The binder, an antibody Fv, covers a patch of strands and loops on 30S ribosomal protein S16 from Bacteria candidate phyla. On this surface, a valine, a methionine and a tryptophan lie among charged side chains, most of them basic.

Target sequence: MLTIRFQPVGRKHSKMYRVVVAEKTRSVSKKVKENLGWYNPHTKESKLNEDRIKFFVENNVEISESAFSLFKKQGLVK

Starting design: VH: QVQLVQSGGGVVQPGRSLKLSCLASGYTFTSYNMNWVKQRPGRGLEWIGRINPDSGSTHYNQDFKDRFTISRDKSKNTLYLQMNSLRPEDTAVYYCARSEPLSFDDWGQGTLVTVSS VL: DIQMTQSPSTLSASVGDRVTITCKASENIDDFLSWYQQKPGKAPKLLIYGASILETGVPSRFSGSGSGTDFTLTISSLQPDDFATYYCGQSEDDDRTFGQGTKVEVK

Here is the predicted structure of the unmutated complex.
Amino acid sequence: MLTIRFQPVGRKHSKMYRVVVAEKTRSVSKKVKENLGWYNPHTKESKLNEDRIKFFVENNVEISESAFSLFKKQGLVK
Amino acid sequence: QVQLVQSGGGVVQPGRSLKLSCLASGYTFTSYNMNWVKQRPGRGLEWIGRINPDSGSTHYNQDFKDRFTISRDKSKNTLYLQMNSLRPEDTAVYYCARSEPLSFDDWGQGTLVTVSS
Amino acid sequence: DIQMTQSPSTLSASVGDRVTITCKASENIDDFLSWYQQKPGKAPKLLIYGASILETGVPSRFSGSGSGTDFTLTISSLQPDDFATYYCGQSEDDDRTFGQGTKVEVK
Repeated sequence: MLTIRFQPVGRKHSKMYRVVVAEKTRSVSKKVKENLGWYNPHTKESKLNEDRIKFFVENNVEISESAFSLFKKQGLVK
Repeated sequence: QVQLVQSGGGVVQPGRSLKLSCLASGYTFTSYNMNWVKQRPGRGLEWIGRINPDSGSTHYNQDFKDRFTISRDKSKNTLYLQMNSLRPEDTAVYYCARSEPLSFDDWGQGTLVTVSS
Repeated sequence: DIQMTQSPSTLSASVGDRVTITCKASENIDDFLSWYQQKPGKAPKLLIYGASILETGVPSRFSGSGSGTDFTLTISSLQPDDFATYYCGQSEDDDRTFGQGTKVEVK
């Protein structure tokens, strides 16, 4: 089962996040399936692949609370 | 299509002030941080600072924060760089640029500032 | 500040050559690296972000690789339009910094 979530990156000064699609399973396949973009919560900058996000939203992929909040702010979800 | 159109450059004497403008169009101005980047003749690129156009929050390269101020007018989709106490080493082309987390994805055409006695 | 060091500073090449430019960060920046092309009298143009992702409209002869501290821009077969100065830039730190540039010129 796939889920959309933030993957934390960067340690200098502040965290930045990749927005990723990954398997939610306990298997070793926690590998990222697709990168949907990046978000910096300190600068509020984002770069999101809107077409791919809309595709996953239309297919009812589970979305973490943090990713959903960002998508709502960007008008990609309700 | 994103456009950043710059104005306000020129030749000025040392110690004077100058205000550069950057008019943004083709995107939602308040959704992207805006930046100023300096390029001296025959030199590389030097980041001056950024502003969040929605909040007005700024962050500066330490080398510039005492003399340079970044501002914007949300109603005019315009970014500004106020440069005070200008010195000969401030002679450069100044770019405005829109940023994302990983890059400066769109740039203005550049504005030449010449500080000469 | 995170220092970005490019090499070489200048590179002479002919059309059709494979060109490789390197960029080294003074500390780990993960994949938060971008490459820019600048022609005389023009603004820089974004080529690659995230170390290896081509910006829309950039020819596929451009590629980027690397992570951590060592990064490479490759032009697989140099075209006349590719004679320019190339800059790397890091975005891991809020204080953005650039390499000093690499001029690719006609041999």

Every structure and binding effect described here is computed by a predictive model, not measured. Residues are numbered sequentially along each chain, without an antibody numbering scheme, and the binder's are marked heavy or light. Each variant is built on the best design so far, called the template.

## Variant 1: heavy 50 and 101, light 31

With heavy Arg50Phe/Pro101Ile and light Asp31Ser, predicted binding comes out weaker than for the starting design. In the template, heavy Pro101 in CDR-H3 nestles against target Met16, Trp38, Glu45, Ser46 and Lys47, heavy Arg50 touches target Thr43, and light Asp31 forms a salt bridge with target Arg18. The model cannot place the variant reliably, and no single substitution can be blamed.

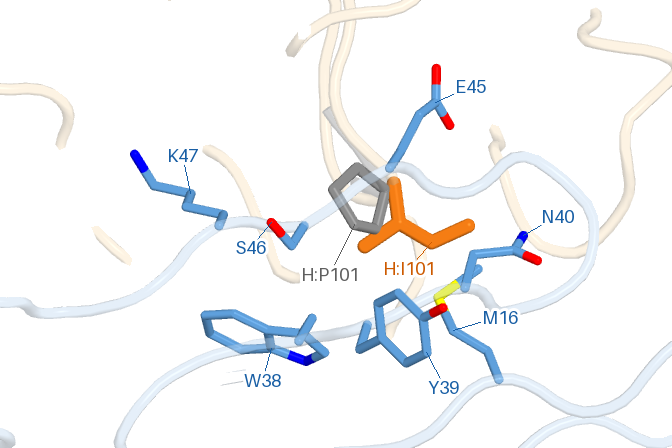
Heavy Pro101Ile laid onto the template's pose, with the old side chain gray, the new one orange, and target residues including Trp38 and Glu45 blue. Throughout, dashed lines are the polar contacts of just the one model drawn; only those that persist from model to model count as bonds in the text.

## Variant 2: heavy 101, light 49 and 96

The binder is modified through heavy Pro101His and light Tyr49Arg/Arg96Ala, and its predicted affinity falls sharply. No dependable pose emerges. Besides replacing the proline, these substitutions remove light Arg96's salt bridge to target Glu45 and put a possibly repulsive positive charge where framework light Tyr49 met target Lys47.

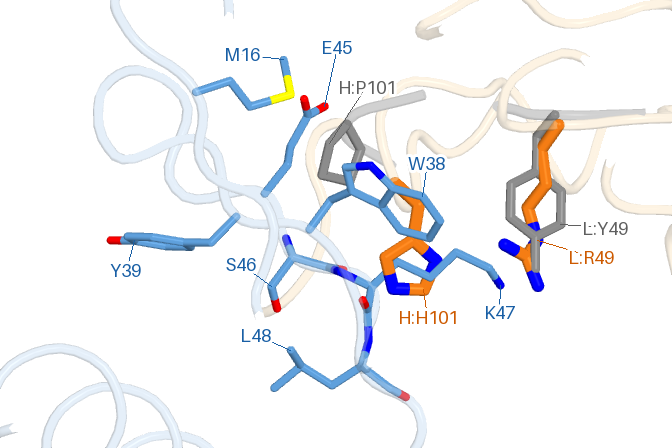
Heavy Pro101His and light Tyr49Arg overlaid on the template's pose, near target Trp38 and Lys47.

## Variant 3: light 32

By the model's reckoning, the light Phe32Ser variant is a far weaker binder than the template. This CDR-L1 phenylalanine rests on target Val9 and Met16. The new pose is uncertain, but a small, polar serine probably leaves those greasy side chains uncovered.

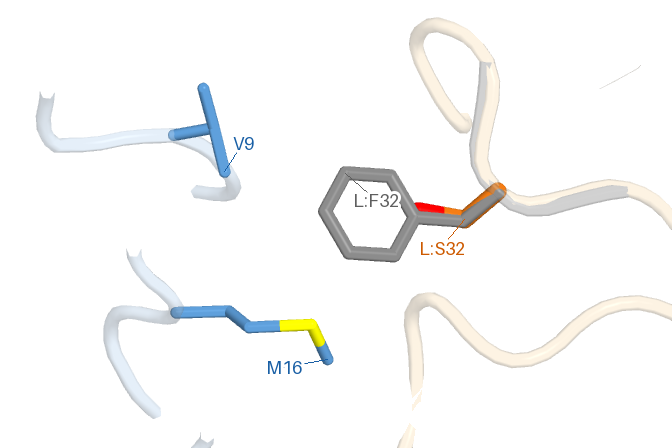
Light Phe32Ser overlaid on the template's pose, beside target Val9 and Met16.

## Variant 4: heavy 101, light 32

Upon heavy Pro101Lys and light Phe32His, the complex is predicted to form much less readily. Both original residues touch target Met16, and both replacements are more polar. Lost hydrophobic packing is a plausible cause, though there is no trustworthy pose to check.

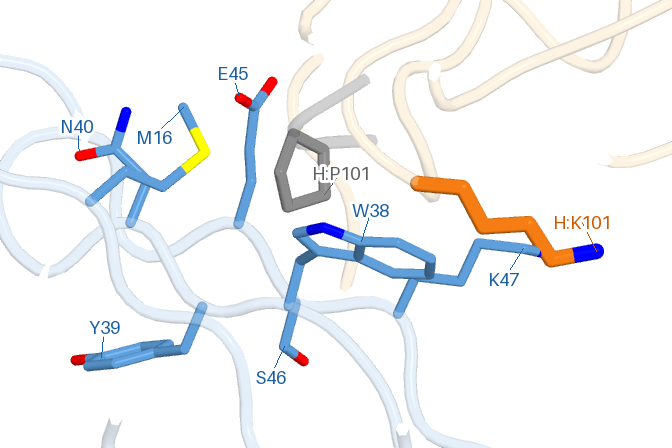
Heavy Pro101Lys overlaid on the template's pose, near target Met16, Trp38 and Lys47.

## Variant 5: light 92

Judged against the template, light Glu92Ala confers improved predicted binding. The CDR-L3 glutamate hydrogen-bonds to the backbone of target Arg11, whereas alanine only grazes target Arg11 and Ser14. Heavy Pro101 also loses touch with target Met16. These contacts do not explain the gain, but the variant becomes the template.

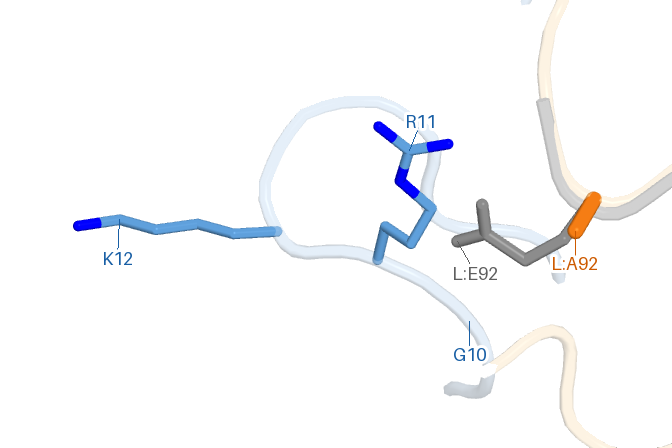
Light Glu92Ala beside target Gly10, Arg11 and Lys12.

## Variant 6: light 32

With light Phe32Arg, modelled binding comes out far weaker than for the template, and the binder finds no settled position. Arginine is large, so size alone seems unable to replace the ring. Together with the serine result, this suggests that target Val9 and Met16 need a nonpolar partner.

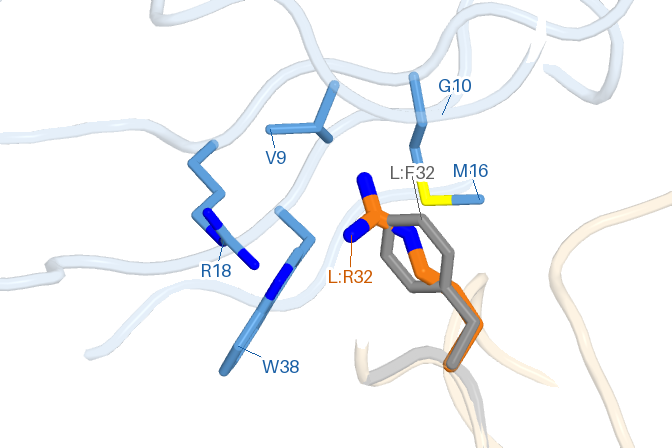
Light Phe32Arg overlaid on the template's pose, near target Val9, Met16 and Arg18.

## Variant 7: heavy 52 and 100

Heavy Asn52Asp/Glu100Trp modifies the binder, and its expected affinity drops steeply. Heavy Asn52 hardly reaches target Lys44, but heavy Glu100 makes a salt bridge with target Lys47, which tryptophan cannot do. That loss is the likelier cause, although the substitutions come together and the resulting pose is unreliable.

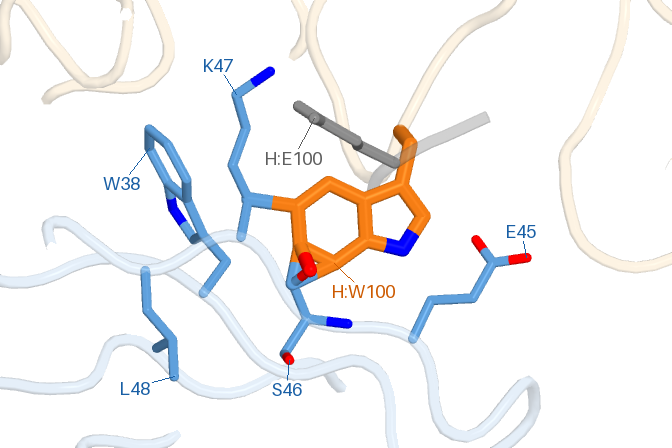
Heavy Glu100Trp with target Trp38, Glu45 and Lys47.

## Variant 8: heavy 101 and 102, light 96

The model rates the variant with heavy Pro101Lys/Leu102Ala and light Arg96Leu a much weaker binder than the template. It replaces both CDR-H3 residues that lean on target Trp38 and removes the charge paired with target Glu45. Either loss could matter, and no clear binding mode remains to distinguish them.

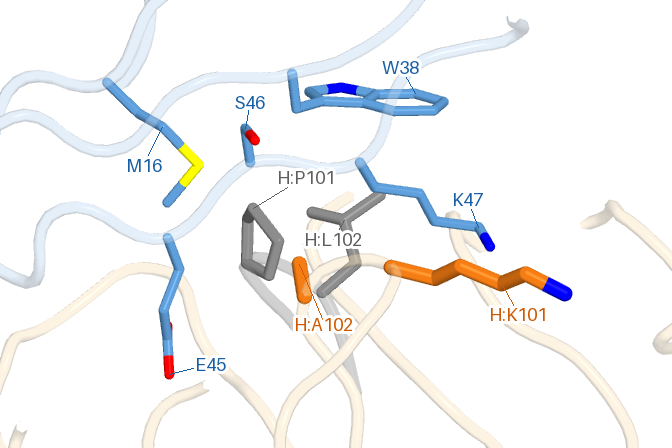
Heavy Pro101Lys/Leu102Ala overlaid on the template's pose, near target Trp38 and Glu45.

## Variant 9: heavy 33, light 30

Upon heavy Asn33Leu and light Asp30His, the modelled complex forms less readily. In CDR-H1, leucine still touches target Thr43 and Glu45 but loses asparagine's hydrogen bonds to them. In CDR-L1, histidine trades a bond to the backbone of target Gly10 for contact with target Val9.

The salt bridge from light Arg96 and heavy Arg50's contact with target Thr43 also go. New packing against target Trp38 and Arg11 apparently does not compensate.

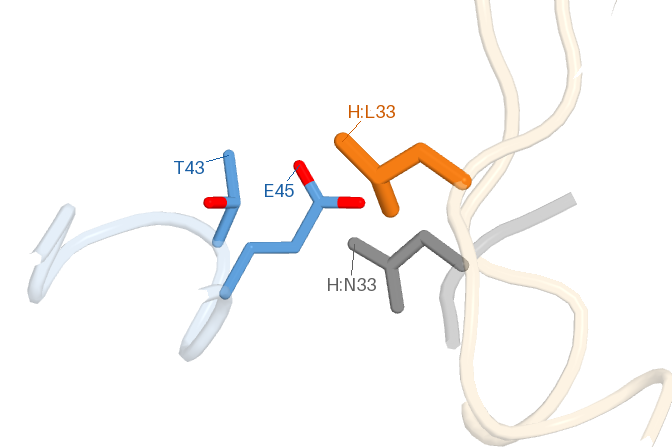
Heavy Asn33Leu beside target Thr43 and Glu45.

## Variant 10: heavy 100 and 102

Compared with the template, heavy Glu100Asp/Leu102Ile confers stronger computed binding. The shorter acid keeps the salt bridge to target Lys47, while isoleucine stays on target Trp38 and also reaches that lysine. Light Phe32 gains contact with target Trp38, though heavy Asn33 loses its hydrogen bond to target Glu45. Similar chemistry in a different shape may fit more snugly, and both substitutions are carried forward.

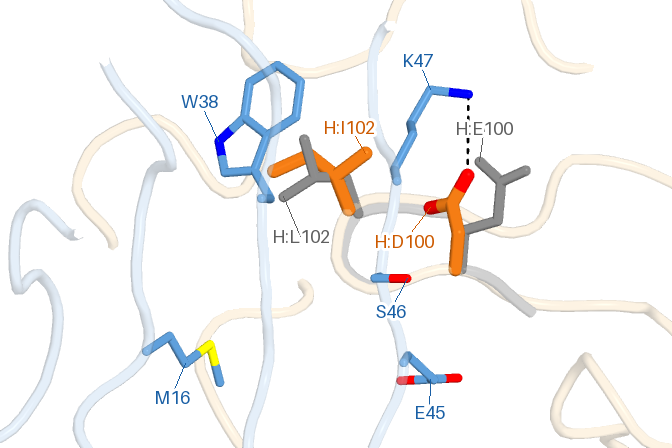
Heavy Glu100Asp/Leu102Ile with target Trp38 and Lys47.

## Variant 11: light 94

With light Asp94Val, predicted binding comes out about equal to the template's. The CDR-L3 aspartate only brushes target His42 and Thr43, and valine just skims the histidine, so this charge seems to contribute little. The template stays as it is.

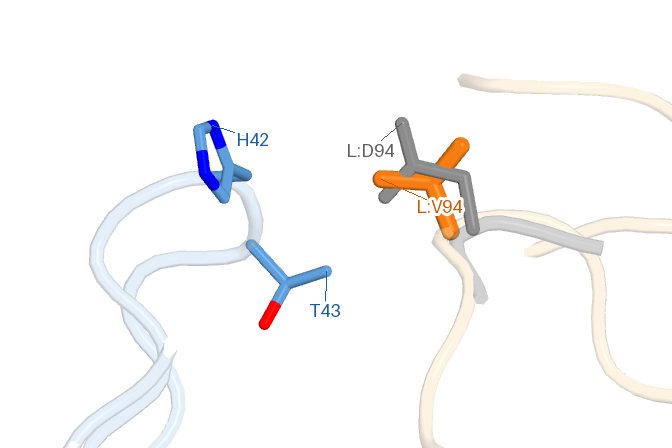
Light Asp94Val beside target His42 and Thr43.

## Variant 12: light 31, 32 and 94

The binder is altered through light Asp31Glu/Phe32Ile/Asp94Val, and its predicted affinity rises greatly. The longer light Glu31 keeps the salt bridge to target Arg18, lies against that residue and target Trp38, and hydrogen-bonds to the tryptophan. Light Ile32 still covers target Val9 and Met16, although it and light Ile53 lose touch with the tryptophan.

Elsewhere, heavy Asn33 regains its bond to target Glu45, light Asp30 meets target Val9, and light Asp93 meets target Arg11. Since the valine alone made little difference, the CDR-L1 pair probably drives the gain, in unknown shares. All three substitutions enter the template.

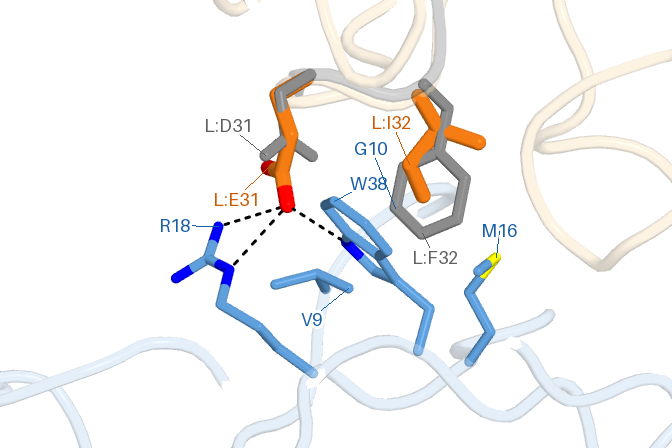
Light Asp31Glu/Phe32Ile with target Val9, Met16, Arg18 and Trp38.

## Variant 13: heavy 102, light 30

By the model's estimate, the variant with heavy Ile102Trp and light Asp30Tyr binds far more weakly than the template. Tryptophan may crowd target Trp38, while tyrosine may disrupt the aspartate's hydrogen bond to the backbone of target Gly10. Without a credible pose, both remain guesses.

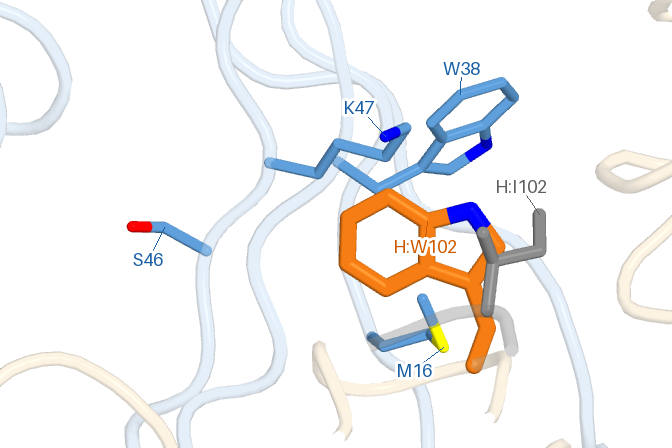
Heavy Ile102Trp overlaid on the template's pose, near target Trp38 and Lys47.

## Variant 14: heavy 102, light 32

Upon heavy Ile102Phe and light Ile32Tyr, the complex is expected to form far less readily, and its geometry is unresolved. Rings replace the isoleucines facing target Trp38, Val9 and Met16. Light position 32 accommodated phenylalanine earlier, so the trouble may be tyrosine's hydroxyl or the extra bulk at heavy 102.

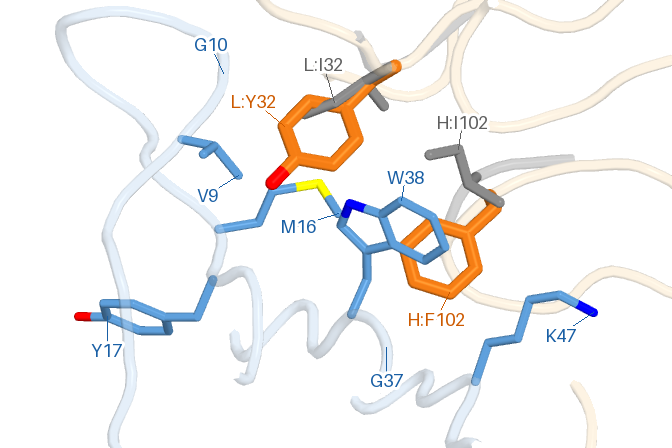
Heavy Ile102Phe and light Ile32Tyr overlaid on the template's pose, near target Val9, Met16 and Trp38.

## Variant 15: heavy 102

Judged against the template, heavy Ile102Leu confers essentially no change in predicted binding. Either isomer rests on target Trp38, which gains contact with light Ile53 and loses it with light Tyr49. This hints that heavy Asp100 mattered more in variant 10, though the surroundings have since changed. The template keeps isoleucine.

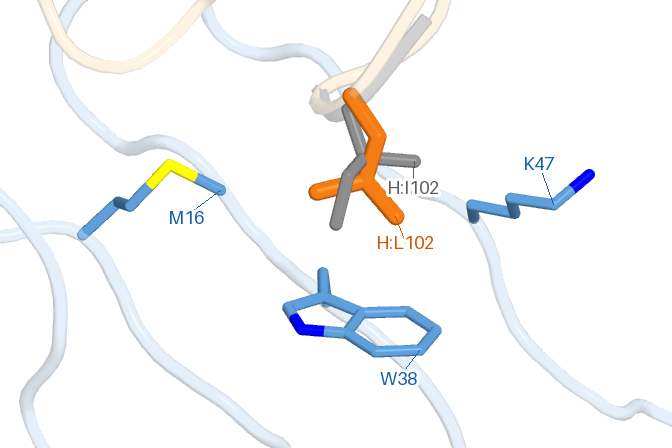
Heavy Ile102Leu with target Met16, Trp38 and Lys47.

## Variant 16: light 29 and 93

With light Ile29Gln/Asp93Gln, computed binding comes out weaker than for the template. Light Asp93's salt bridge to target Arg11 becomes a hydrogen bond from a neutral glutamine, and light position 29 loses its faint contact with target Gly10. The missing charge is a likely cause, though replacing the isoleucine could also unsettle CDR-L1.

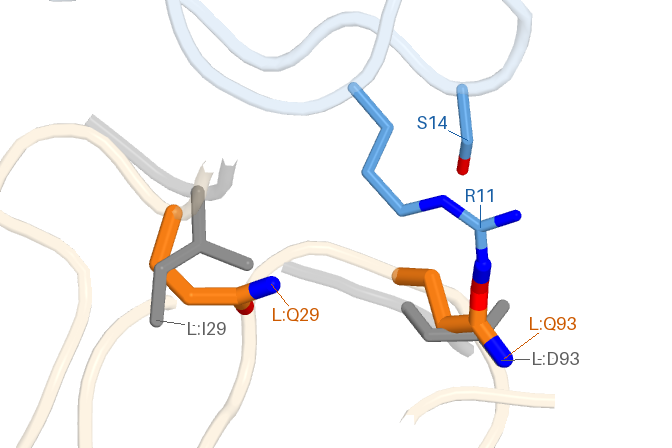
Light Ile29Gln/Asp93Gln near target Arg11 and Ser14.

## Variant 17: heavy 101, light 27

Heavy Pro101Tyr and light Glu27Ser modify the binder, and its modelled affinity falls a long way. Tyrosine reaches target Met16 and Asn40 but gives up proline's contacts with target Ser46 and Lys47. Serine offers target Arg11 a hydrogen bond in place of a salt bridge, and light Asp93's bridge to that arginine disappears too. Heavy Asn33 loses its bond to target Glu45 and light Ile32 leaves target Met16, suggesting a disturbance across the interface.

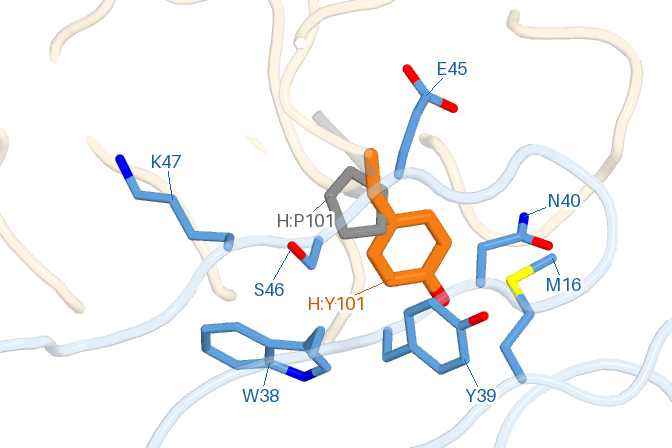
Heavy Pro101Tyr among target Met16, Trp38, Asn40 and Glu45.

## Variant 18: light 32, 50 and 96

By the model's reckoning, the light Ile32Leu/Gly50Pro/Arg96Gly variant is a much weaker binder than the template. Leucine remains a nonpolar partner for target Val9 and Met16, but proline may distort CDR-L2 beside target Trp38, and glycine cannot form a salt bridge with target Glu45. The pose is too doubtful to separate these effects.

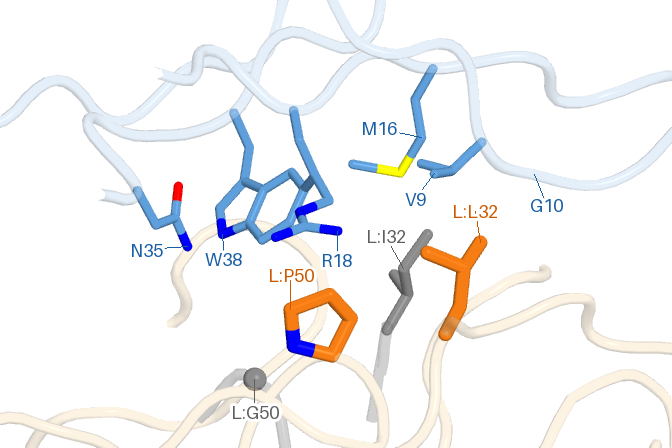
Light Ile32Leu/Gly50Pro overlaid on the template's pose, near target Val9, Met16 and Trp38.

## What this target wants

The best design is variant 12, which carries heavy Glu100Asp/Leu102Ile and light Asp31Glu/Phe32Ile/Glu92Ala/Asp94Val. It is predicted to bind far better than the starting design, with a confidently modelled interface.

Final design: VH: QVQLVQSGGGVVQPGRSLKLSCLASGYTFTSYNMNWVKQRPGRGLEWIGRINPDSGSTHYNQDFKDRFTISRDKSKNTLYLQMNSLRPEDTAVYYCARSDPISFDDWGQGTLVTVSS VL: DIQMTQSPSTLSASVGDRVTITCKASENIDEILSWYQQKPGKAPKLLIYGASILETGVPSRFSGSGSGTDFTLTISSLQPDDFATYYCGQSADVDRTFGQGTKVEVK

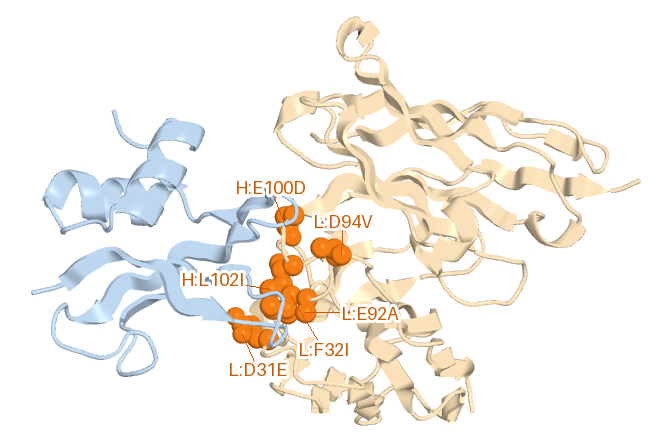
The whole final complex, with the target pale blue, the binder pale orange, and side chains that differ from the start as orange spheres.

The predictions favor compact, nonpolar side chains over the target's hydrophobic patch: isoleucine at light 32 for target Val9 and Met16, and proline at heavy 101 with isoleucine or leucine at heavy 102 for target Trp38.

Around that patch, they favor complementary charges. Acids at light 27 and 93 meet target Arg11, glutamate at light 31 spans target Arg18 and Trp38, and aspartate at heavy 100 pairs with target Lys47. Light Arg96, heavy Asn33 and heavy Ser99 hold target Glu45, while light Asp30 bonds to the target's backbone. Acids without a charged partner appear dispensable, since light 92 does better as alanine and light 94 accepts valine.

The clearest thing to avoid is a polar or charged residue at light 32. On the less direct evidence of combined substitutions, the predictions also disfavor replacing heavy Pro101, putting an aromatic ring at heavy 102, and giving up the salt bridges.